# Minibinder design against a Hyphomicrobiales GST N-terminal domain-containing protein

Target, a GST N-terminal domain-containing protein from Hyphomicrobiales: MGVGARCPRGSSARGPPHPADGGGRRRRGRTGRHHLSPERLRRRAHRIELPLRTRPLSPAIKWRRAMTSETFKPVIYLKENCPFCLKVRLFLLETGLASEVESRNFVPGTEQEETIRAELQSHLDKVSFPAAQLEPGRYIAESDDIIEFFAAKTGRDPAGMTVYRNYVDGVFAISMRLWKENMELKKAASAA

Starting minibinder: GLSPEEQKEMEDFLFEEYDKIVELEKELAALEASGDDSDATKKKMKKIKRKIERSYRKGWDAAF

Co-folded model of the target and the binder:
Amino acid sequence: MGVGARCPRGSSARGPPHPADGGGRRRRGRTGRHHLSPERLRRRAHRIELPLRTRPLSPAIKWRRAMTSETFKPVIYLKENCPFCLKVRLFLLETGLASEVESRNFVPGTEQEETIRAELQSHLDKVSFPAAQLEPGRYIAESDDIIEFFAAKTGRDPAGMTVYRNYVDGVFAISMRLWKENMELKKAASAA
Amino acid sequence: GLSPEEQKEMEDFLFEEYDKIVELEKELAALEASGDDSDATKKKMKKIKRKIERSYRKGWDAAF
Repeated sequence: MGVGARCPRGSSARGPPHPADGGGRRRRGRTGRHHLSPERLRRRAHRIELPLRTRPLSPAIKWRRAMTSETFKPVIYLKENCPFCLKVRLFLLETGLASEVESRNFVPGTEQEETIRAELQSHLDKVSFPAAQLEPGRYIAESDDIIEFFAAKTGRDPAGMTVYRNYVDGVFAISMRLWKENMELKKAASAA
Repeated sequence: GLSPEEQKEMEDFLFEEYDKIVELEKELAALEASGDDSDATKKKMKKIKRKIERSYRKGWDAAF
């Protein structure tokens, strides 16, 4: 007889108190939808650029540049408890740039996630986190690309950021290795 | 929670990403063993390392 594992995803601690019956008002909360079939999320039409602006430099373009790119506070979209988002958080904190960006954080499975994803879906081919709006209408994703943008803009080299390097070369790298080893063990057990 | 079918689909996705990492690591190891330290090879190695992290991120996002 197999061991009756309850819910394999102890994440019930996150949303649900206990079932909706007397006593402990627990909510099961929705399971995080971030886990749904990620393959379908990769279907993406091309994103070439902002809507067709093949035009000579006009006063409107100069105005837009002055109003948006030089005074714009970049927005960083961050998922809670995400190792890749933590790379960006640590870099911004260690370089002193955290006050120069607007951080929009979300907990998976919340209305905030839905709002952020709805914004990003029209600007990114595949929505992933961290993401950033570097200028009005200019969005990127991928933690290392975001870090490279800010490093190049400010002259702050990630290789010299001790806390950042300890995380990336330490706990983050170990997490990748442990996850990979876990998958290797699971695959070997399945193939037996 | 997930239905048995959804659980299997998620597991298949995770194994697919794991398999990508294994193949990318073989490619990276071959480049390292080649002793080629040209700029072109360094760029290729950096790109492979990014693909490995991307597959890890996909696995993390699906599981957590």

All structures and binding effects here came from computation, and none was measured.

## Charged positions and the binder's N-terminus

Round 1 combined E25R, R50K and A63P. Predicted binding was far worse than for the starting design, which remained the current lead. Binder Glu25 had formed a salt bridge with target Lys180, and binder Arg50 with target Asp145 and Glu148. The variant could not be placed reliably. Charge repulsion at position 25 and a proline disrupting helix 2 were both plausible causes.

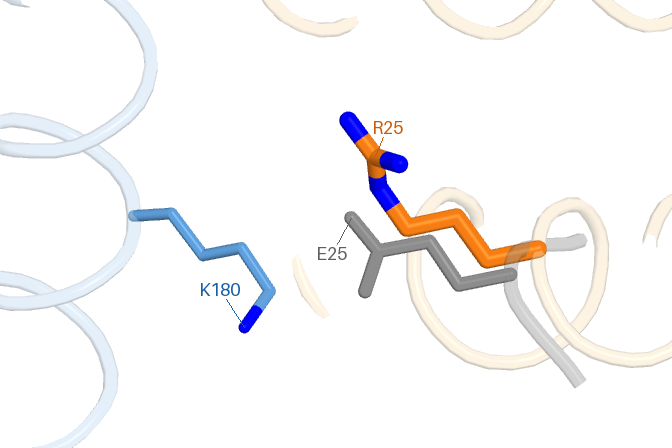
E25R near target Lys180, with the old side chain in gray, the new one in orange and target residues in blue. Each close-up shows one of several predicted models, with close polar atoms joined by dashes; the text goes by what most predictions agree on, which may be fewer bonds.

In round 2 the binder was altered by G1Y, and its predicted grip stayed about the same. The pose moved, but neither glycine nor tyrosine at this loop position touched the target consistently. The mutation was not kept.

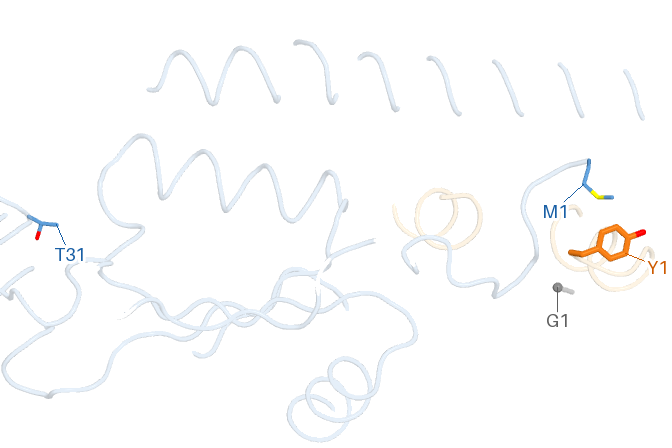
G1Y with target Met1 and Thr31.

Round 3's mutations, E25K, K46R and I52V, were expected to weaken the complex greatly and were dropped. Binder Lys25 still lay against target Lys180, but like charges replaced the salt bridge. Binder Arg46 lost the bridge that lysine had made to target Glu148, despite keeping its charge. Position 52 made no lasting contact either way, so the lost ion pairs were the likelier cause.

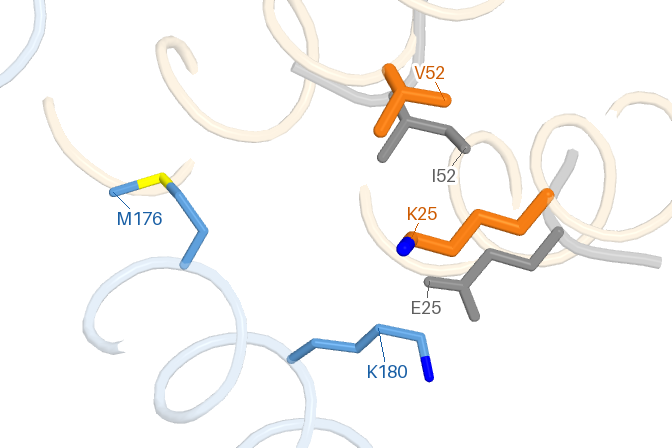
E25K and I52V with target Met176 and Lys180.

When E16N, E25W and W60Y were introduced in round 4, predicted binding fell sharply, and the lead stood. No dependable pose emerged. Binder Glu16 had been free of stable contacts, but the other mutations removed the acid paired with target Lys180 and shrank the ring resting on target Pro83. Either could have mattered.

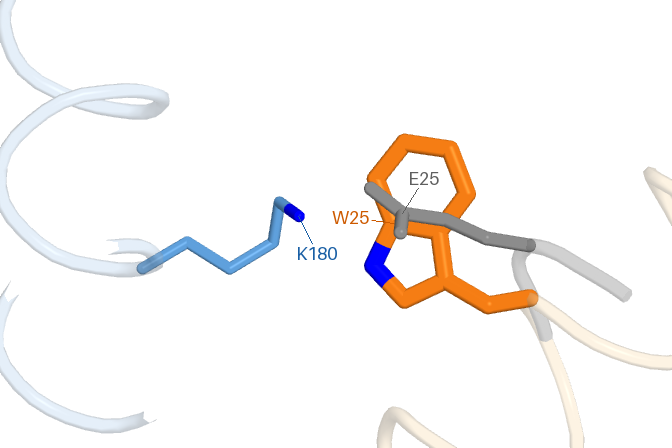
E25W near target Lys180, with the variant overlaid on the earlier design's pose.

## Helix 1 and the target's lysines

For D19E in round 5, modelled binding was about equal to the current lead's, so Asp19 stayed. The longer acid in binder helix 1 kept the salt bridge to target Lys187, although binder Tyr18 slipped off that lysine. Either acid appeared to serve here.

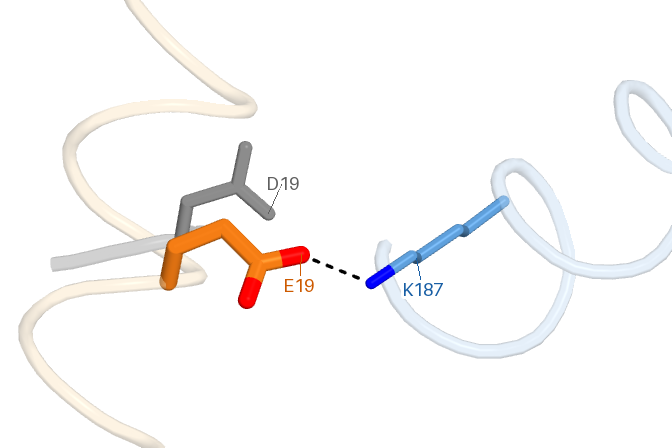
D19E with target Lys187.

Round 6 altered the binder by F13W, I21L and D61T. Its predicted hold loosened greatly, and the set was discarded. Binder Trp13 reached target Pro19, Leu21 touched target Lys180 as well as Trp179, and binder Trp60 gained target Ser175 and Met176. However, the neutral Thr61 only grazed target Lys79, with which aspartate had formed a salt bridge. That loss may have outweighed the added packing, though it was not tested alone.

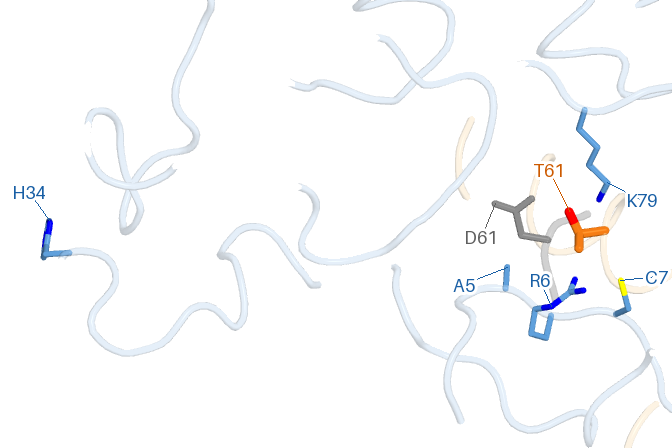
D61T with target Ala5, Arg6, Cys7, His34 and Lys79.

A30E, in round 7, was expected to leave the complex about as stable as before, and was not adopted. Neither side chain at this helix 1 position engaged the target, so the new charge had no evident partner.

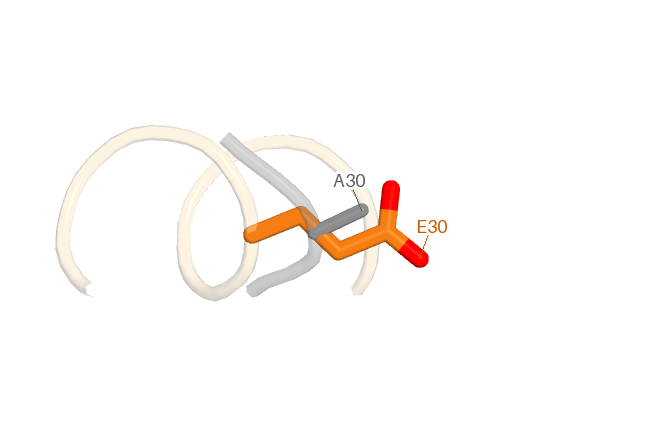
A30E, with no target residue near enough to draw.

## Helix 2 and the surface around target Phe84

When K58D was introduced in round 8, predicted binding improved, and the variant became the current lead. Binder Lys58 had made no stable contact, whereas aspartate formed a salt bridge with Lys126 in a target loop. The pose adjusted: binder Arg50 gained a bridge to target Asp144, binder Ile21 left target Trp179, and binder Arg57 came close to the similarly charged Lys126. Offering that lysine an acid in place of another base probably drove the gain.

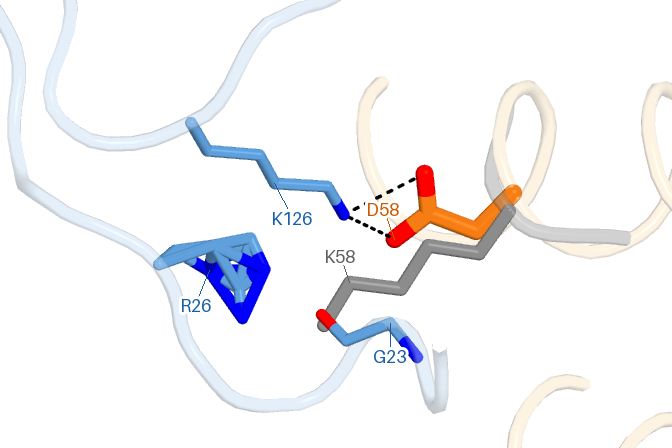
K58D with target Gly23, Arg26 and Lys126, with the old binder overlaid on the new pose.

With L14R, E53N and R57F in round 9, computed binding was worse than the current lead's, which stayed. Binder Arg14 still touched target Met183. Asn53 hydrogen-bonded to target Asp144 but gave up glutamate's salt bridge to Lys87 and hydrogen bond to Ser143. Phe57 nestled against target Cys82, Phe84, Ser128 and Phe129, but lost arginine's bridge to Glu142. Binder Arg50 also left target Asp144. The added packing apparently did not repay the lost ion pairs.

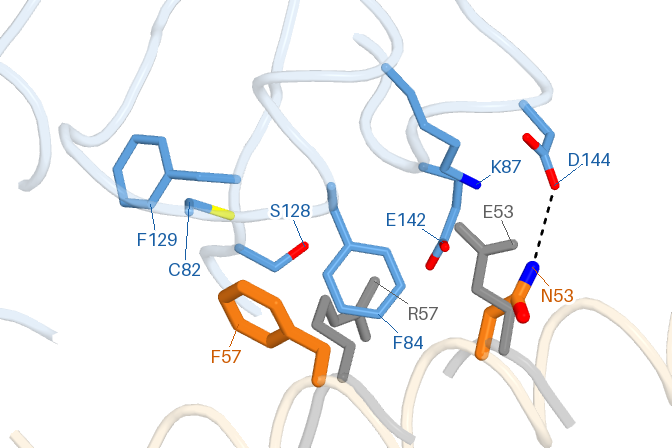
R57F and E53N with target Cys82, Phe84, Lys87, Ser128, Phe129, Glu142 and Asp144.

## The binder's N-terminal half and the helix around target Met183

The binder was altered by L2K in round 10. Its modelled grip was essentially unchanged, and Leu2 was retained. Lysine lost leucine's contact with target Ser12, suggesting that this loop contact contributed little.

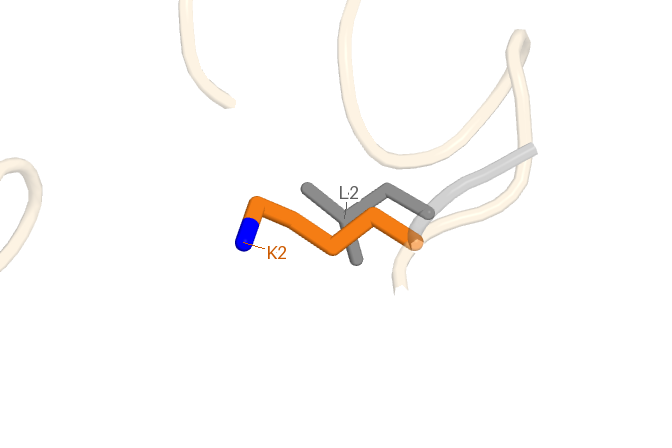
L2K, with the old binder overlaid on the new pose and no target residue within drawing range.

In round 11, L2I, F15G and R57W were expected to weaken the complex severely and were not carried forward. The variant had no trustworthy pose. Binder Phe15 had covered target Met183, Lys186 and Lys187, which glycine could not do, and glycine also tends to destabilize helices. Tryptophan at binder position 57 could not replace the salt bridge to target Glu142. The effects could not be separated.

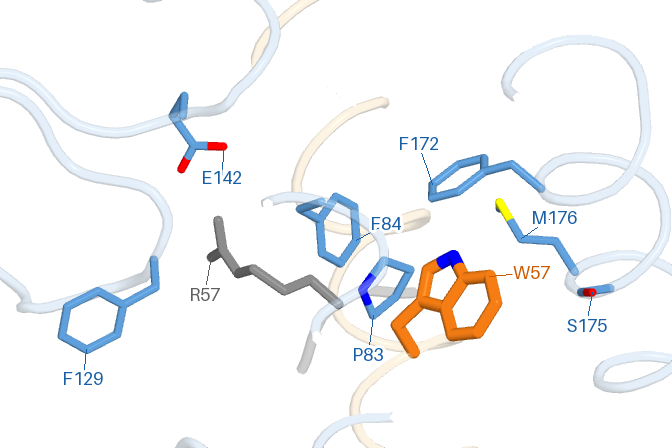
R57W with target Pro83, Phe84, Phe129, Glu142, Phe172, Ser175 and Met176.

When Q7E entered the current lead in round 12, predicted binding held about steady, and the mutation was set aside. This early helix 1 position had no regular target partner as either an amide or an acid.

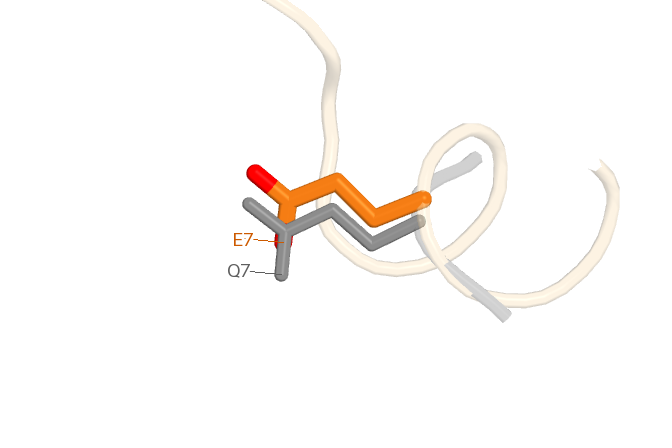
Q7E, with the old binder overlaid on the new pose and no target residue close enough to show.

For D19P in round 13, predicted binding was far worse than that of the current lead, which was retained. The salt bridge to target Lys187 vanished, and binder Phe15 lost its hold on target Met183, Lys186 and Lys187. Binder Met10 and Phe13 met that target helix instead. Since glutamate had been tolerated here, the likely causes were the missing charge and proline's distortion of helix 1.

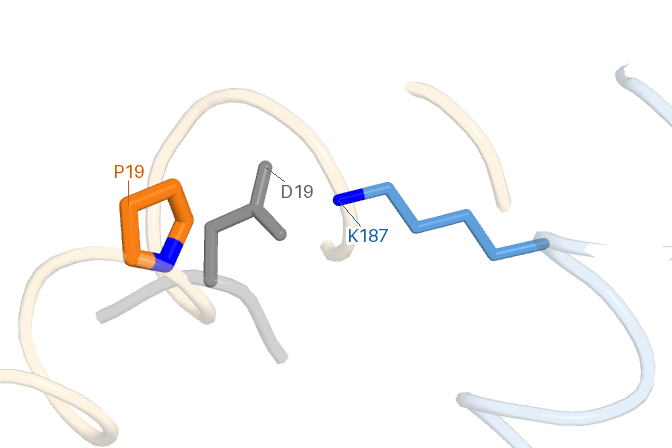
D19P with target Lys187.

Round 14 altered the binder by L14Y. Its computed grip loosened greatly, so Leu14 stayed. Tyrosine rested on target Met183 just as leucine had, so the contacts did not explain the drop. The pose shifted, perhaps because the larger, more polar ring fitted poorly.

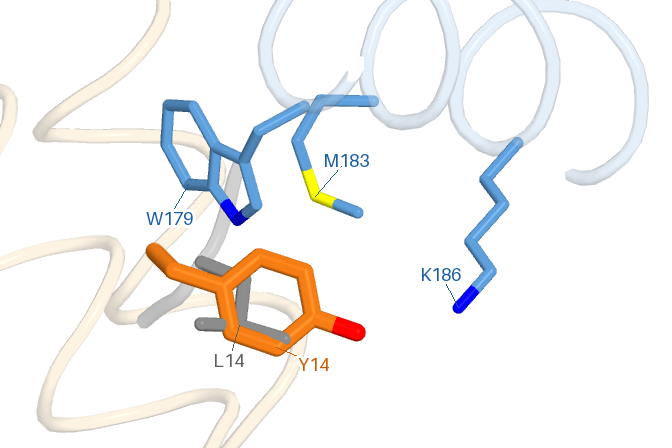
L14Y with target Trp179, Met183 and Lys186.

Round 15's Q7E, F15D and G59A were expected to weaken the complex greatly and were rejected. Binder Asp15 formed a salt bridge with target Lys187 but surrendered phenylalanine's broad packing. Binder Ala59 settled against target Trp179, while binder Trp60 lost target Ser175 and Met176. Q7E alone had made little predicted difference, which pointed to the other two mutations, most plausibly the loss of the ring.

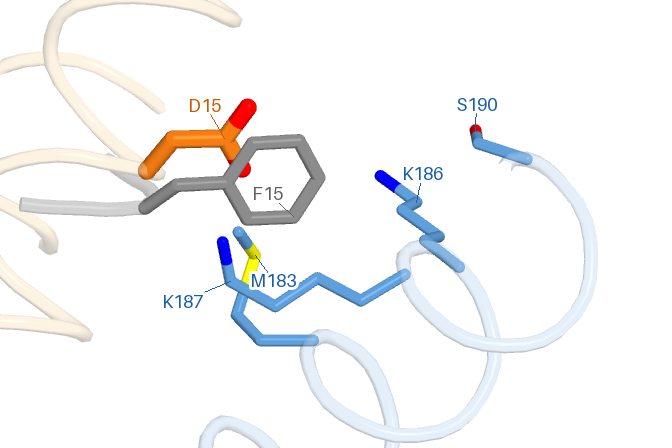
F15D with target Met183, Lys186, Lys187 and Ser190.

## The binder's ends and target Trp179

When M10R, E11Q and A63E were introduced in round 16, predicted binding improved, and all three passed into the current lead. Binder Arg10 and Gln11 made no persistent target contacts. At the end of helix 2, Ala63 had only brushed target Trp179, whereas Glu63 hydrogen-bonded to it and formed a salt bridge with target Lys186. Binder Tyr56 also gained target Phe84. Glu63 offered the clearest explanation, but no variant isolated it.

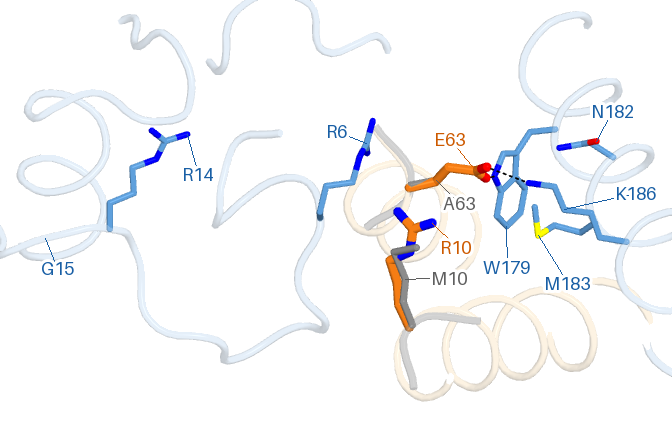
A63E and M10R with target Arg6, Arg14, Gly15, Trp179, Asn182, Met183 and Lys186.

With L14V, Y56Q and F64M in round 17, modelled binding was worse than the current lead's, and none was kept. Binder Val14 still met target Met183. Gln56 kept target Phe84 and Met176 but lost tyrosine's reach to Trp179 and Lys180, and Met64 lost phenylalanine's contact with Trp179. Removing two aromatic rings from that tryptophan probably contributed.

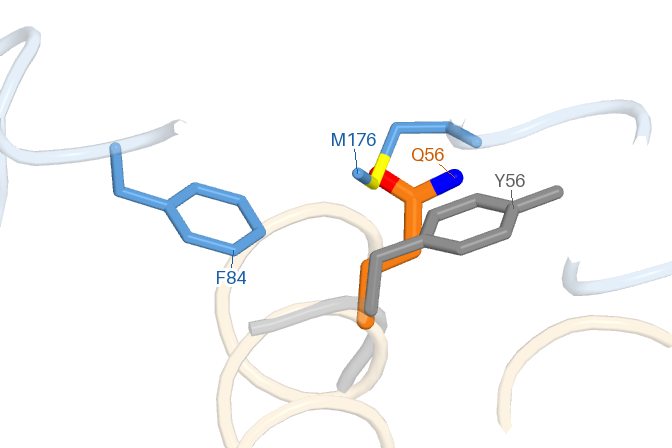
Y56Q with target Phe84 and Met176, with the old binder overlaid on the new pose.

## What the target wanted from a binder

The best design came from round 16 and carried M10R, E11Q, K58D and A63E. Its predicted binding was far better than the starting design's, and its interface was modelled with confidence.

Final sequence: GLSPEEQKERQDFLFEEYDKIVELEKELAALEASGDDSDATKKKMKKIKRKIERSYRDGWDAEF

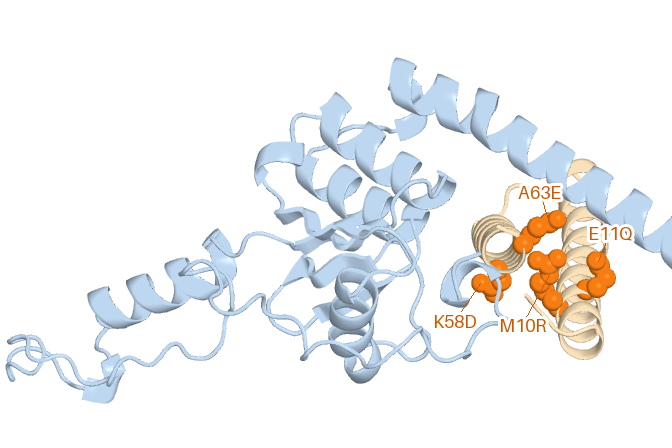
The whole final complex, with the target in pale blue, the binder in pale orange and side chains that differ from the start as orange spheres.

The predictions favored large nonpolar side chains against the target's exposed hydrophobic residues. Binder Leu14, Phe15 and Tyr18 covered target Met183 and, between them, the neighboring lysines. Binder Tyr56 and Trp60 spanned target Phe84, Met176 and Trp179, with Phe64 also on Trp179.

Around that packing, they favored matched charges. Binder acids at positions 19, 25, 53, 58, 61 and 63 paired with target Lys187, Lys180, Lys87, Lys126, Lys79 and Lys186, respectively. Binder Lys46, Arg50, Arg54 and Arg57 answered the acidic stretch of target Glu142, Asp145 and Glu148. Both predicted gains included a new acid beside a target lysine, while single mutations at binder positions 1, 2, 7 and 30 made little difference.

The predictions argued most directly against proline at binder position 19 and tyrosine at 14. On the weaker evidence of combined mutations, they also disfavored removing the acids at 25, 53 or 61, trading Arg57 for an aromatic residue, and stripping the rings from 15, 56 or 64.